Side-chain edits to a minibinder against a Mobiluncus phage major tail protein

The starting design was a 63-residue minibinder that lay against its target, a TP901-1 family phage major tail protein from Mobiluncus (possibly a single domain), using two helices and the loop between them. All structures and binding changes described here were computed, and none was checked by measurement.

Target: MTRFIRRGITKIFFLKTVADPTKGPTRQEIKAGKDITCWPSEISGFTTSSNSVDVPDLCSKFPKKIPGAMSMDDSSMTMYEDLDSEEIETLFPENEEGYIYFMPKGDKPSSKSGELWKVQVASTSRNYTVDEDPATLVVNFTVTESPVKGLAIPPAE

Starting design: SPSPEEIERYNAFLYTFFDRLEEAFGNGVPLIAYLQDVNRSFDNGEDAEEAADRVIREIRAAQ

Co-folded model of the target and the binder:
């Protein structure tokens, strides 16, 4: 199974609890989470919706920011289904709430590259193949609050 | 399995690419949304700054 993060330093976690999202997760909150760095083969969304490009007729004068609540199914992760394990389905049941925490430049304390996305699992879908290759599982997320970006990575303990 | 040297080249590419996006858009840009562009551009042998500048132009054109 090939994952798009396999060669890089980027880290991805699913966190159940973040006491103060505006300050980012603590090291203990990260340790309590699940490292999912190697699970996705593809990530879609987790963007500012093209900074309001989707509403250009009246919003072309607005700041280049995400409008208020981002409560739509606009983000997903594609993962290879492991036929001998239900770990993905166990972590991401429909309606499961939590945070996707990205460290695009790696787990490098004091780096200000952390991204914290509050999500709810909207659905999961399977992409079947016609041969014996493993199917992919797409986990669809609703982003339920504005993401927090530019977060300092917490100190290692 | 990539060599330690290839991993270091990739990480240097990634840092250059993301640093340039941050220079253009500040802390508000969601870097993870462009990781596939990093991977594709690195695999194609593009220069990191040129690849980032192309993506920056694409983002601005879509605004």
């Amino acid at each position: 199974m090939t994952r798009f993060i396999r060669r890089g330093i980027t880290k991805i976690f699913f966190l159940k609890t973040v006491a103060d999202p505006t300050k980012g997760p603590t090291r203990q909150e990260i340790k309590a989470g699940k490292d999912i760095t190697c699970w996705p083969s593809e990530i879609s969304g987790f963007t500012t919706s093209s900074n309001s490009v989707d509403v250009p007729d009246l919003c072309s004068k607005f700041p280049k920011k995400i409008p208020g609540a981002m409560s739509m199914d606009d983000s997903s992760m594609t993962m290879y289904e492991d036929l001998d394990s239900e770990e993905i389905e166990t972590l991401f049941p429909e309606n499961e709430e939590g945070y996707i925490y990205f460290m695009p430049k790696g787990d490098k304390p004091s780096s200000k590259s952390g991204e914290l996305w509050k999500v709810q699992v909207a659905s999961t879908s399977r992409n079947y193949t016609v041969d014996e290759d493993p199917a992919t599982l797409v986990v669809n997320f609703t982003v339920t609050e504005s993401p927090v970006k530019g977060l300092a990575i917490p100190p290692a303990e | 399995s990539p060599s330690p040297e290839e991993i270091e080249r990739y990480n240097a590419f990634l840092y250059t690419f993301f640093d340039r996006l941050e220079e253009a858009f500040g802390n508000g840009v969601p870097l993870i949304a462009y990781l596939q562009d990093v991977n594709r551009s690195f695999d194609n042998g593009e220069d990191a700054e040129e690849a980032a500048d192309r993506v920056i132009r694409e983002i601005r054109a879509a605004q």

The binder's first helix ran past target Arg7 to Ile9, Pro104 and Lys105, and its connecting loop lay near target Thr47, Thr48 and Lys149. Its second helix began at target Phe102 and Glu115 and continued toward Phe4 and Ile5. All edits were made in the binder, each set on the working design, meaning the best so far.

1. Tyr15Leu and Phe18Tyr were made together in the first helix. Tyr15 had rested against target Lys105 and hydrogen-bonded to its backbone, while Phe18 covered Pro104 and Lys105. Predicted binding went up, and this became the working design. Leu15 gave up the hydrogen bond but reached target Ile9 as well as Lys105, Tyr18 kept the ring's contacts, and binder Leu14 also met Ile9. Better nonpolar packing may explain the gain, though neither edit was tested alone.

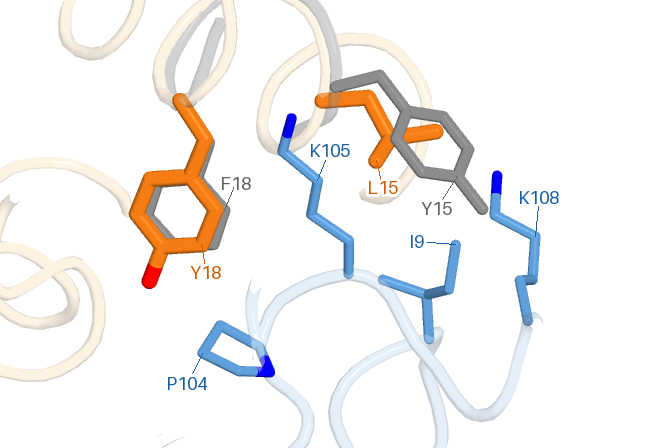
Tyr15Leu and Phe18Tyr with target Ile9, Pro104, Lys105 and Lys108; old side chains are gray, new ones orange and target residues blue. In every panel, a dashed line is a polar contact in that particular model; the text counts only contacts that most of the models share.

2. Gly28Arg added a side chain in the connecting loop, where the glycine had grazed target Lys149. The edit was predicted to be highly detrimental. No reliable binding arrangement emerged. The turn may need glycine's backbone freedom, and arginine would also put positive charge near a lysine.

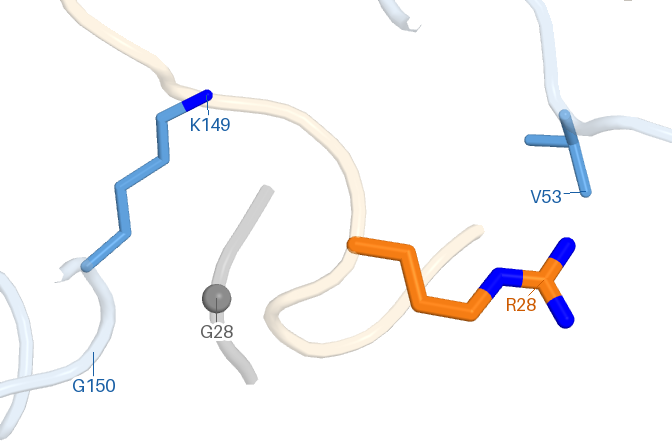
Gly28Arg, overlaid on the earlier pose, with target Val53, Lys149 and Gly150.

3. Tyr18Val replaced the ring lying over target Pro104 and Lys105. With it, predicted affinity fell sharply. The binder could not be placed with confidence, perhaps because valine is too short to cover this surface and is less comfortable in a helix.

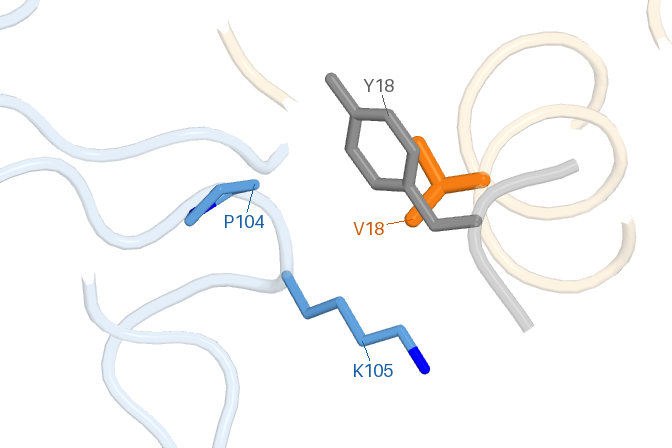
Tyr18Val with target Pro104 and Lys105.

4. Pro2His changed a residue with no consistent target contact, and Ala33Gln one that sat against target Thr47. Carrying both, the binder had a much weaker predicted interaction than the working design. Its position became uncertain. Glutamine may have crowded Thr47, but the histidine's part could not be separated.

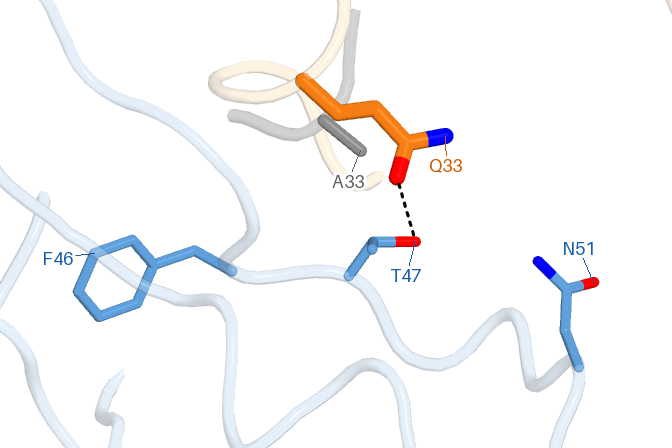
Ala33Gln with target Phe46, Thr47 and Asn51.

5. Leu31Ile altered the start of the second helix, where leucine touched target Pro104 and made a backbone hydrogen bond to Glu115. The edit greatly weakened the modelled interaction. No dependable pose remained. Isoleucine branches next to the backbone, which may have disturbed the fit around that bond.

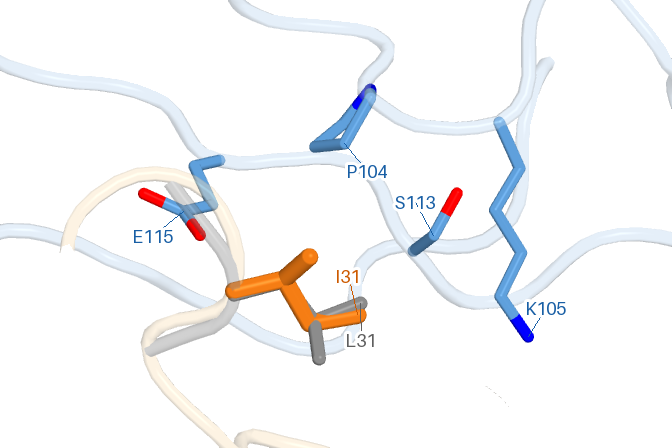
Leu31Ile with target Pro104, Lys105, Ser113 and Glu115.

6. Val29Leu was combined with Ile32Val. Val29 had brushed target Glu115 and Lys149, whereas Ile32 lay against Phe102 and Glu115 and bonded to the latter through its backbone. Predicted binding went down. Leu29 remained peripheral, and Val32 kept only Phe102, although binder Pro2 and Tyr10 gained contact with target Arg7. Losing the hold on Glu115 was a plausible cause, but neither edit was isolated.

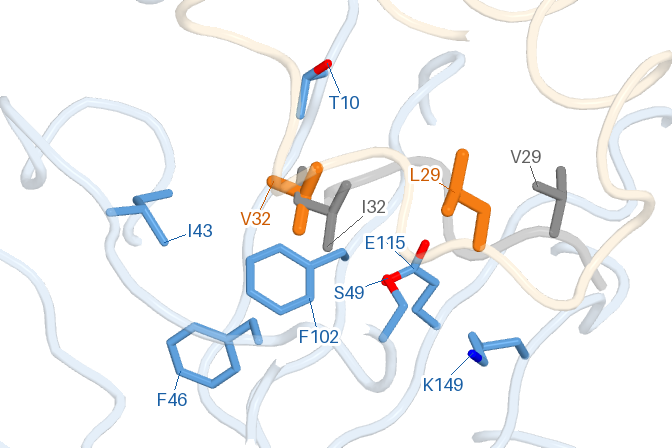
Ile32Val and Val29Leu with nearby target residues, including Phe102, Glu115 and Lys149.

7. Phe25Tyr and Tyr34Trp enlarged two aromatic residues, one in each helix, that had no regular contact with the target. The computed verdict was detrimental. Tyr25 just reached target Val55 and Trp34 stayed clear, while binder Leu35 met target Ile5 and Asn39 bonded to the Phe4 backbone. These contacts did not explain the loss; the binder's own packing may have suffered.

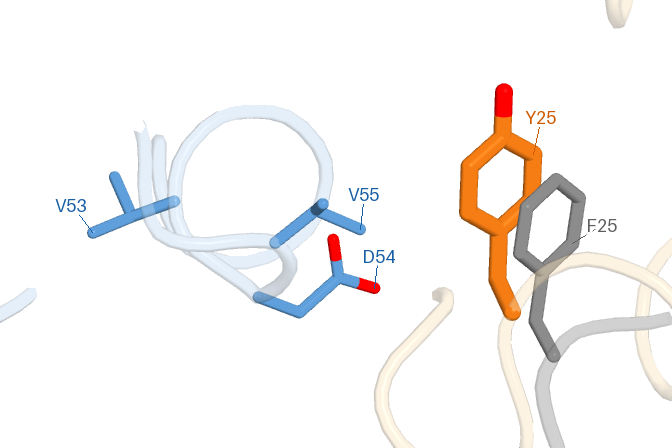
Phe25Tyr with target Val53, Asp54 and Val55.

8. Leu15Gln changed the leucine between target Ile9 and Lys105, and Asp43Arg reversed a charge that had no lasting target partner in the working design. With the pair, predicted affinity dropped steeply. The complex was no longer reliably modelled. A polar amide may suit Ile9 poorly, though the arginine could also have contributed.

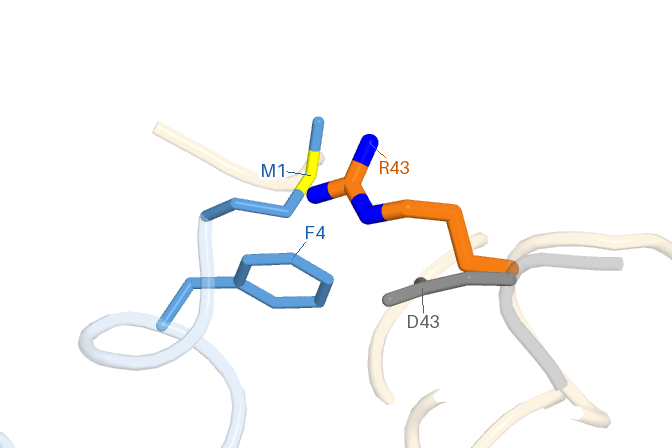
Asp43Arg, overlaid on the earlier pose, with target Met1 and Phe4.

9. Glu22Gln neutralized a salt-bridge partner of target Lys105, and Ile32Trp enlarged the residue seated against Phe102 and Glu115. This design was predicted to bind far more weakly than the working design. It found no clear seat on the target. Lost charge pairing, an oversized ring or both could have been responsible.

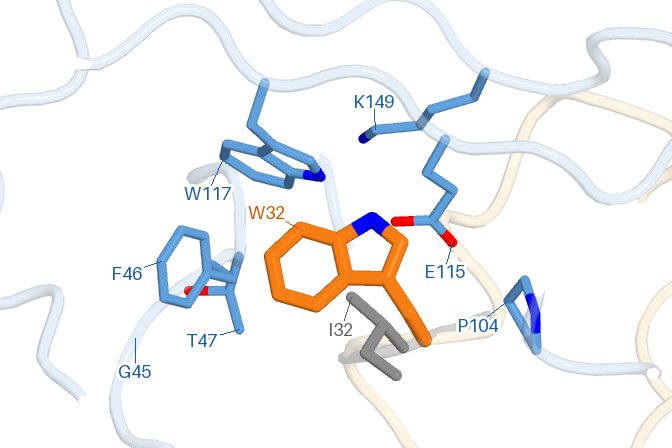
Ile32Trp, overlaid on the earlier pose, with target residues including Phe46, Pro104, Glu115 and Trp117.

10. Tyr18Gln put a flexible polar side chain in place of the ring on target Pro104 and Lys105. It severely weakened the predicted interaction. The binding mode was unresolved. Because glutamine is longer than valine and suits helices, the shared problem was more likely the loss of a broad, flat face.

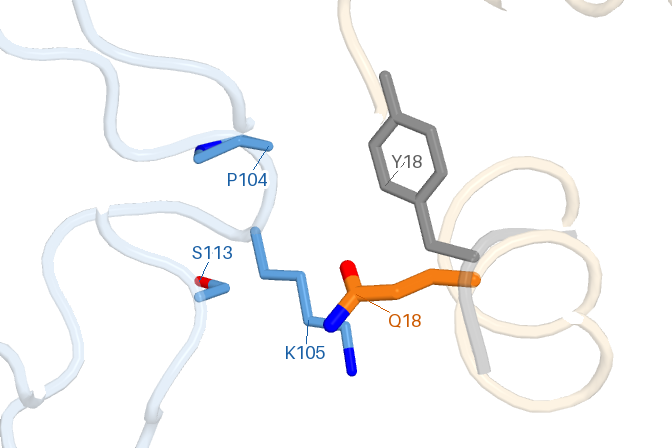
Tyr18Gln, overlaid on the earlier pose, with target Pro104, Lys105 and Ser113.

11. Phe25Leu changed a residue off the interface, and Leu31Met the one touching target Pro104 and bonding to Glu115. Predicted binding declined. Met31 kept both interactions and reached Lys105 and Ser113, while Leu25 stayed clear. Binder Tyr10 and Phe42 also met target Phe4, and Leu35 met Ile5. The added contacts left the decline unexplained, though both designs that replaced Phe25 had now lost ground, hinting at a structural role.

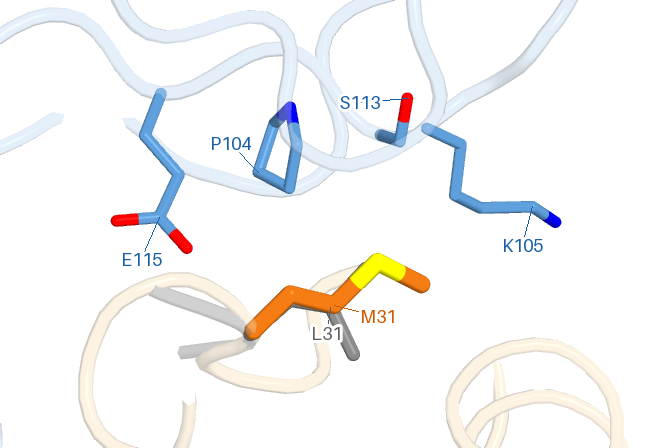
Leu31Met with target Pro104, Lys105, Ser113 and Glu115.

12. Tyr18Asp exchanged the ring over target Pro104 and Lys105 for a short acid. It was predicted to be strongly detrimental. No trustworthy pose was obtained. A possible charge pair with Lys105 apparently could not replace aromatic coverage, in keeping with the valine and glutamine results.

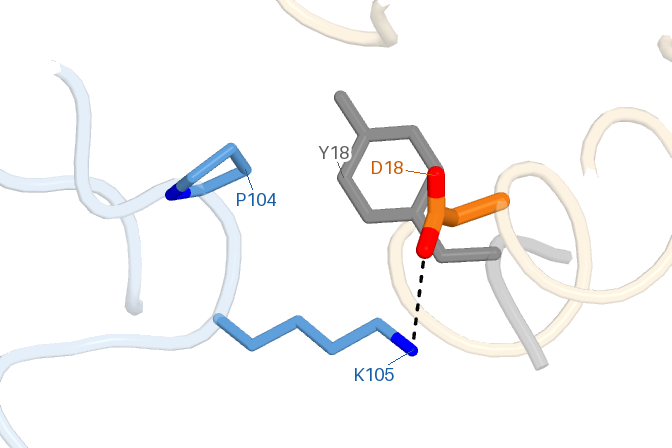
Tyr18Asp with target Pro104 and Lys105.

13. Val29Asp introduced a charge at the loop position that lightly touched target Glu115 and Lys149. Computed affinity fell a long way. The binder's placement was ambiguous. Repulsion from Glu115, or loss of nonpolar support for the loop, may have outweighed any attraction to Lys149.

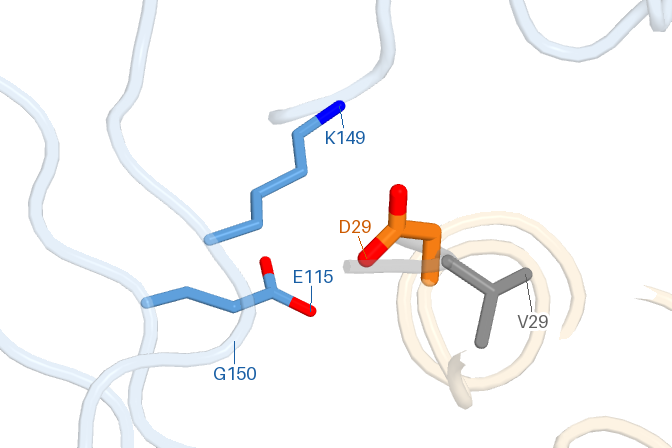
Val29Asp, overlaid on the earlier pose, with target Glu115, Lys149 and Gly150.

14. Pro30Ala changed a loop residue that skimmed target Glu115 and Lys149, and Asn39Ser shortened a second-helix residue resting on Ile5. Carrying these, the binder had a far weaker modelled interaction than the working design. No convincing complex formed. A looser loop or reduced coverage of Ile5 could each account for this.

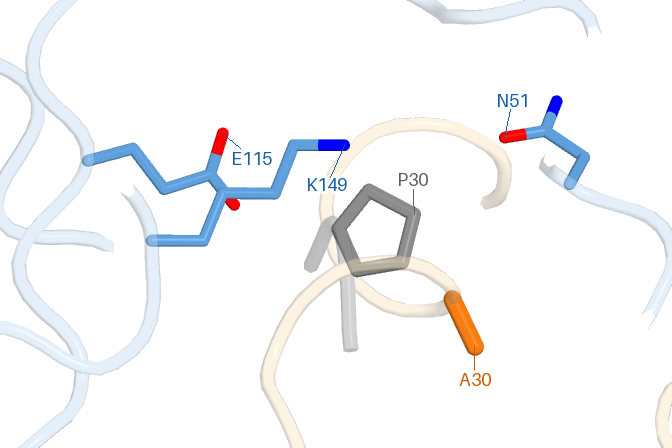
Pro30Ala, overlaid on the earlier pose, with target Asn51, Glu115 and Lys149.

15. Glu6His replaced an acid early in the first helix that had no persistent target contact. The edit markedly weakened the predicted interaction. The pose became unreliable, and the contacts offered no explanation. Glutamate may have helped stabilize the helix's amino end.

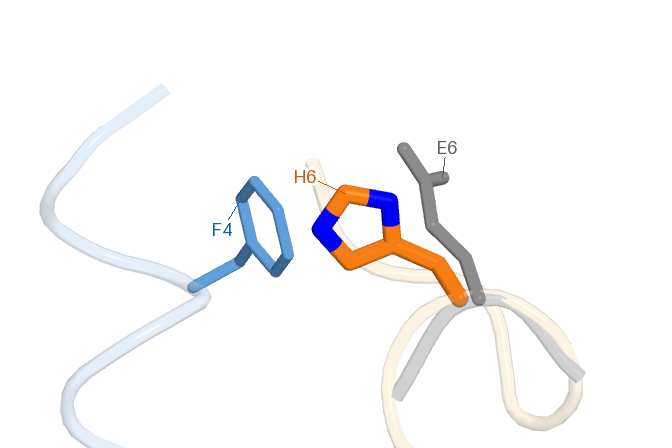
Glu6His, overlaid on the earlier pose, with target Phe4.

16. Asn39Ile replaced the polar amide resting on target Ile5 with a nonpolar side chain. Predicted binding went up greatly, and this became the working design. Ile39 kept the Ile5 contact and binder Leu35 joined it, while Tyr10 met target Phe4 and Leu31 met Lys105. Isoleucine probably matched this hydrophobic patch better, without the cost of stripping water from an amide. Those neighboring contacts had also appeared in design 11, so they alone seemed insufficient.

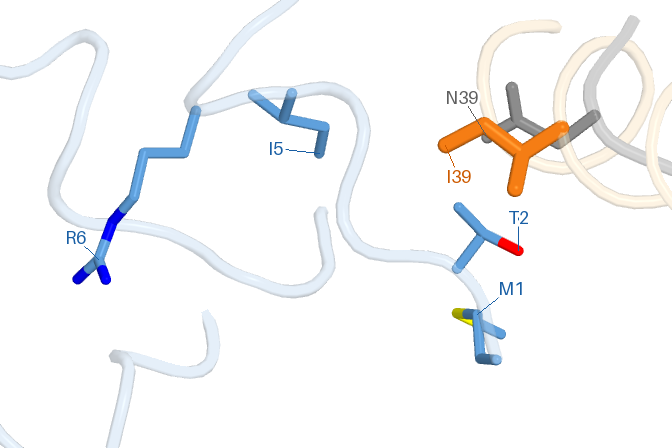
Asn39Ile with target Met1, Thr2, Ile5 and Arg6.

17. Leu14Asp changed a residue lying against target Ile9, and Asp19Asn neutralized another salt-bridge partner of Lys105. The predicted effect was very detrimental. Asp14 still touched Ile9 and bonded to its backbone, and Asn19 hydrogen-bonded to Lys105, but the binder shifted. Its Glu6, Ile7 and Asn11 lost their contacts with target Phe4, Arg7 and Gly8, respectively, while its Asn27 backbone gained a bond to Lys149. The new hydrogen bonds apparently did not repay the loss of a nonpolar side chain and a charge pair.

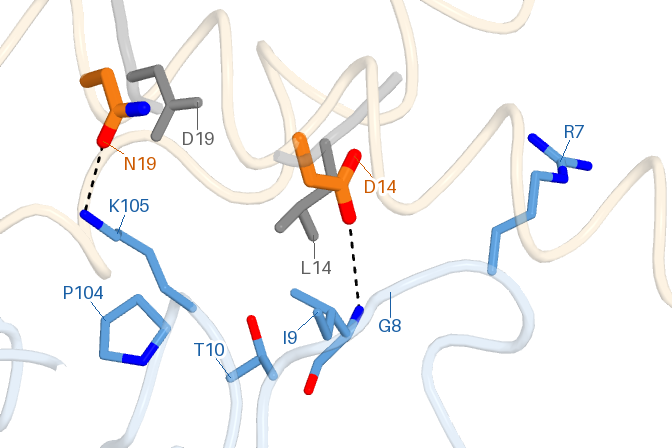
Leu14Asp and Asp19Asn with target Arg7 to Thr10, Pro104 and Lys105.

18. Asn27Asp added a charge in the loop, where asparagine had made glancing contact with target Lys149 and Gly150. Predicted affinity probably fell, though this was uncertain, and the edit was not kept. Asp27 touched target Lys112 without forming a salt bridge, so the charge may have earned little.

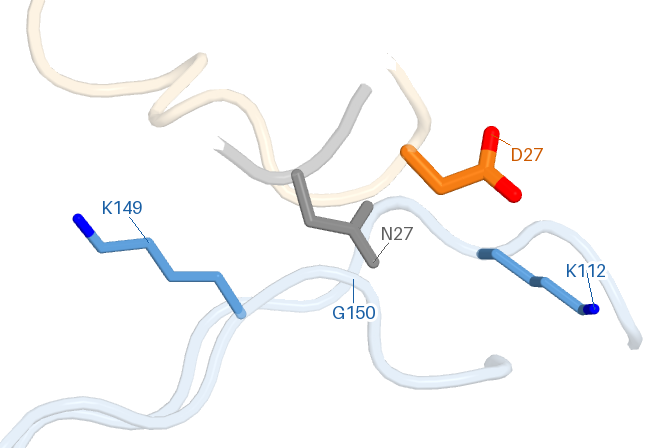
Asn27Asp with target Lys112, Lys149 and Gly150.

The best design overall was design 16, which carried Tyr15Leu, Phe18Tyr and Asn39Ile. It had a confidently modelled interface and was predicted to bind far better than the start.

Final design: SPSPEEIERYNAFLLTFYDRLEEAFGNGVPLIAYLQDVIRSFDNGEDAEEAADRVIREIRAAQ

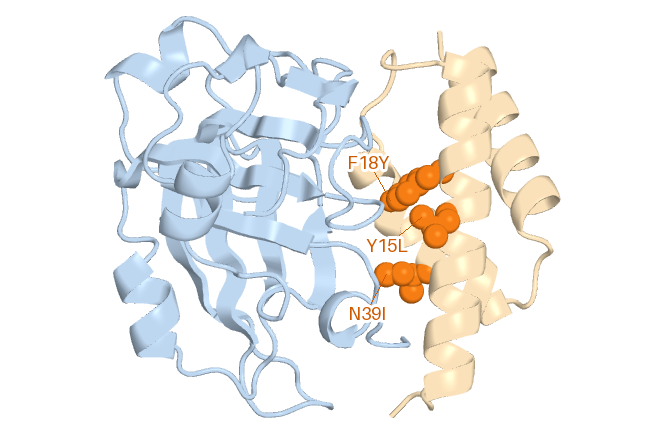
The final complex, with the target pale blue, the binder pale orange and side chains that differ from the start as orange spheres.

The predictions favored nonpolar coverage of the target's amino-terminal region, most clearly binder Ile39 beside Leu35 on target Ile5. Binder Tyr10 and Phe42 covered target Phe4, and Leu14 and Leu15 covered Ile9, whose backbone bonded to binder Asn11. At target Pro104 and Lys105, the predictions favored an aromatic ring at binder position 18. The best design also kept binder Asp19 and Glu22 paired with Lys105, although these acids were only tested alongside other edits. Binder Leu31 and Ile32 held target Glu115 through their backbones, with Ile32 against Phe102 and Trp117, and Pro30 and Ala33 close to Thr47.

The predictions argued against small or polar residues at binder position 18, isoleucine at 31, arginine at 28, aspartate at 29 and histidine at 6. Paired edits also suggested avoiding polar residues at 14 and 15, a change of size at 32 and replacement of Phe25. Extra contacts alone did not ensure better predicted binding.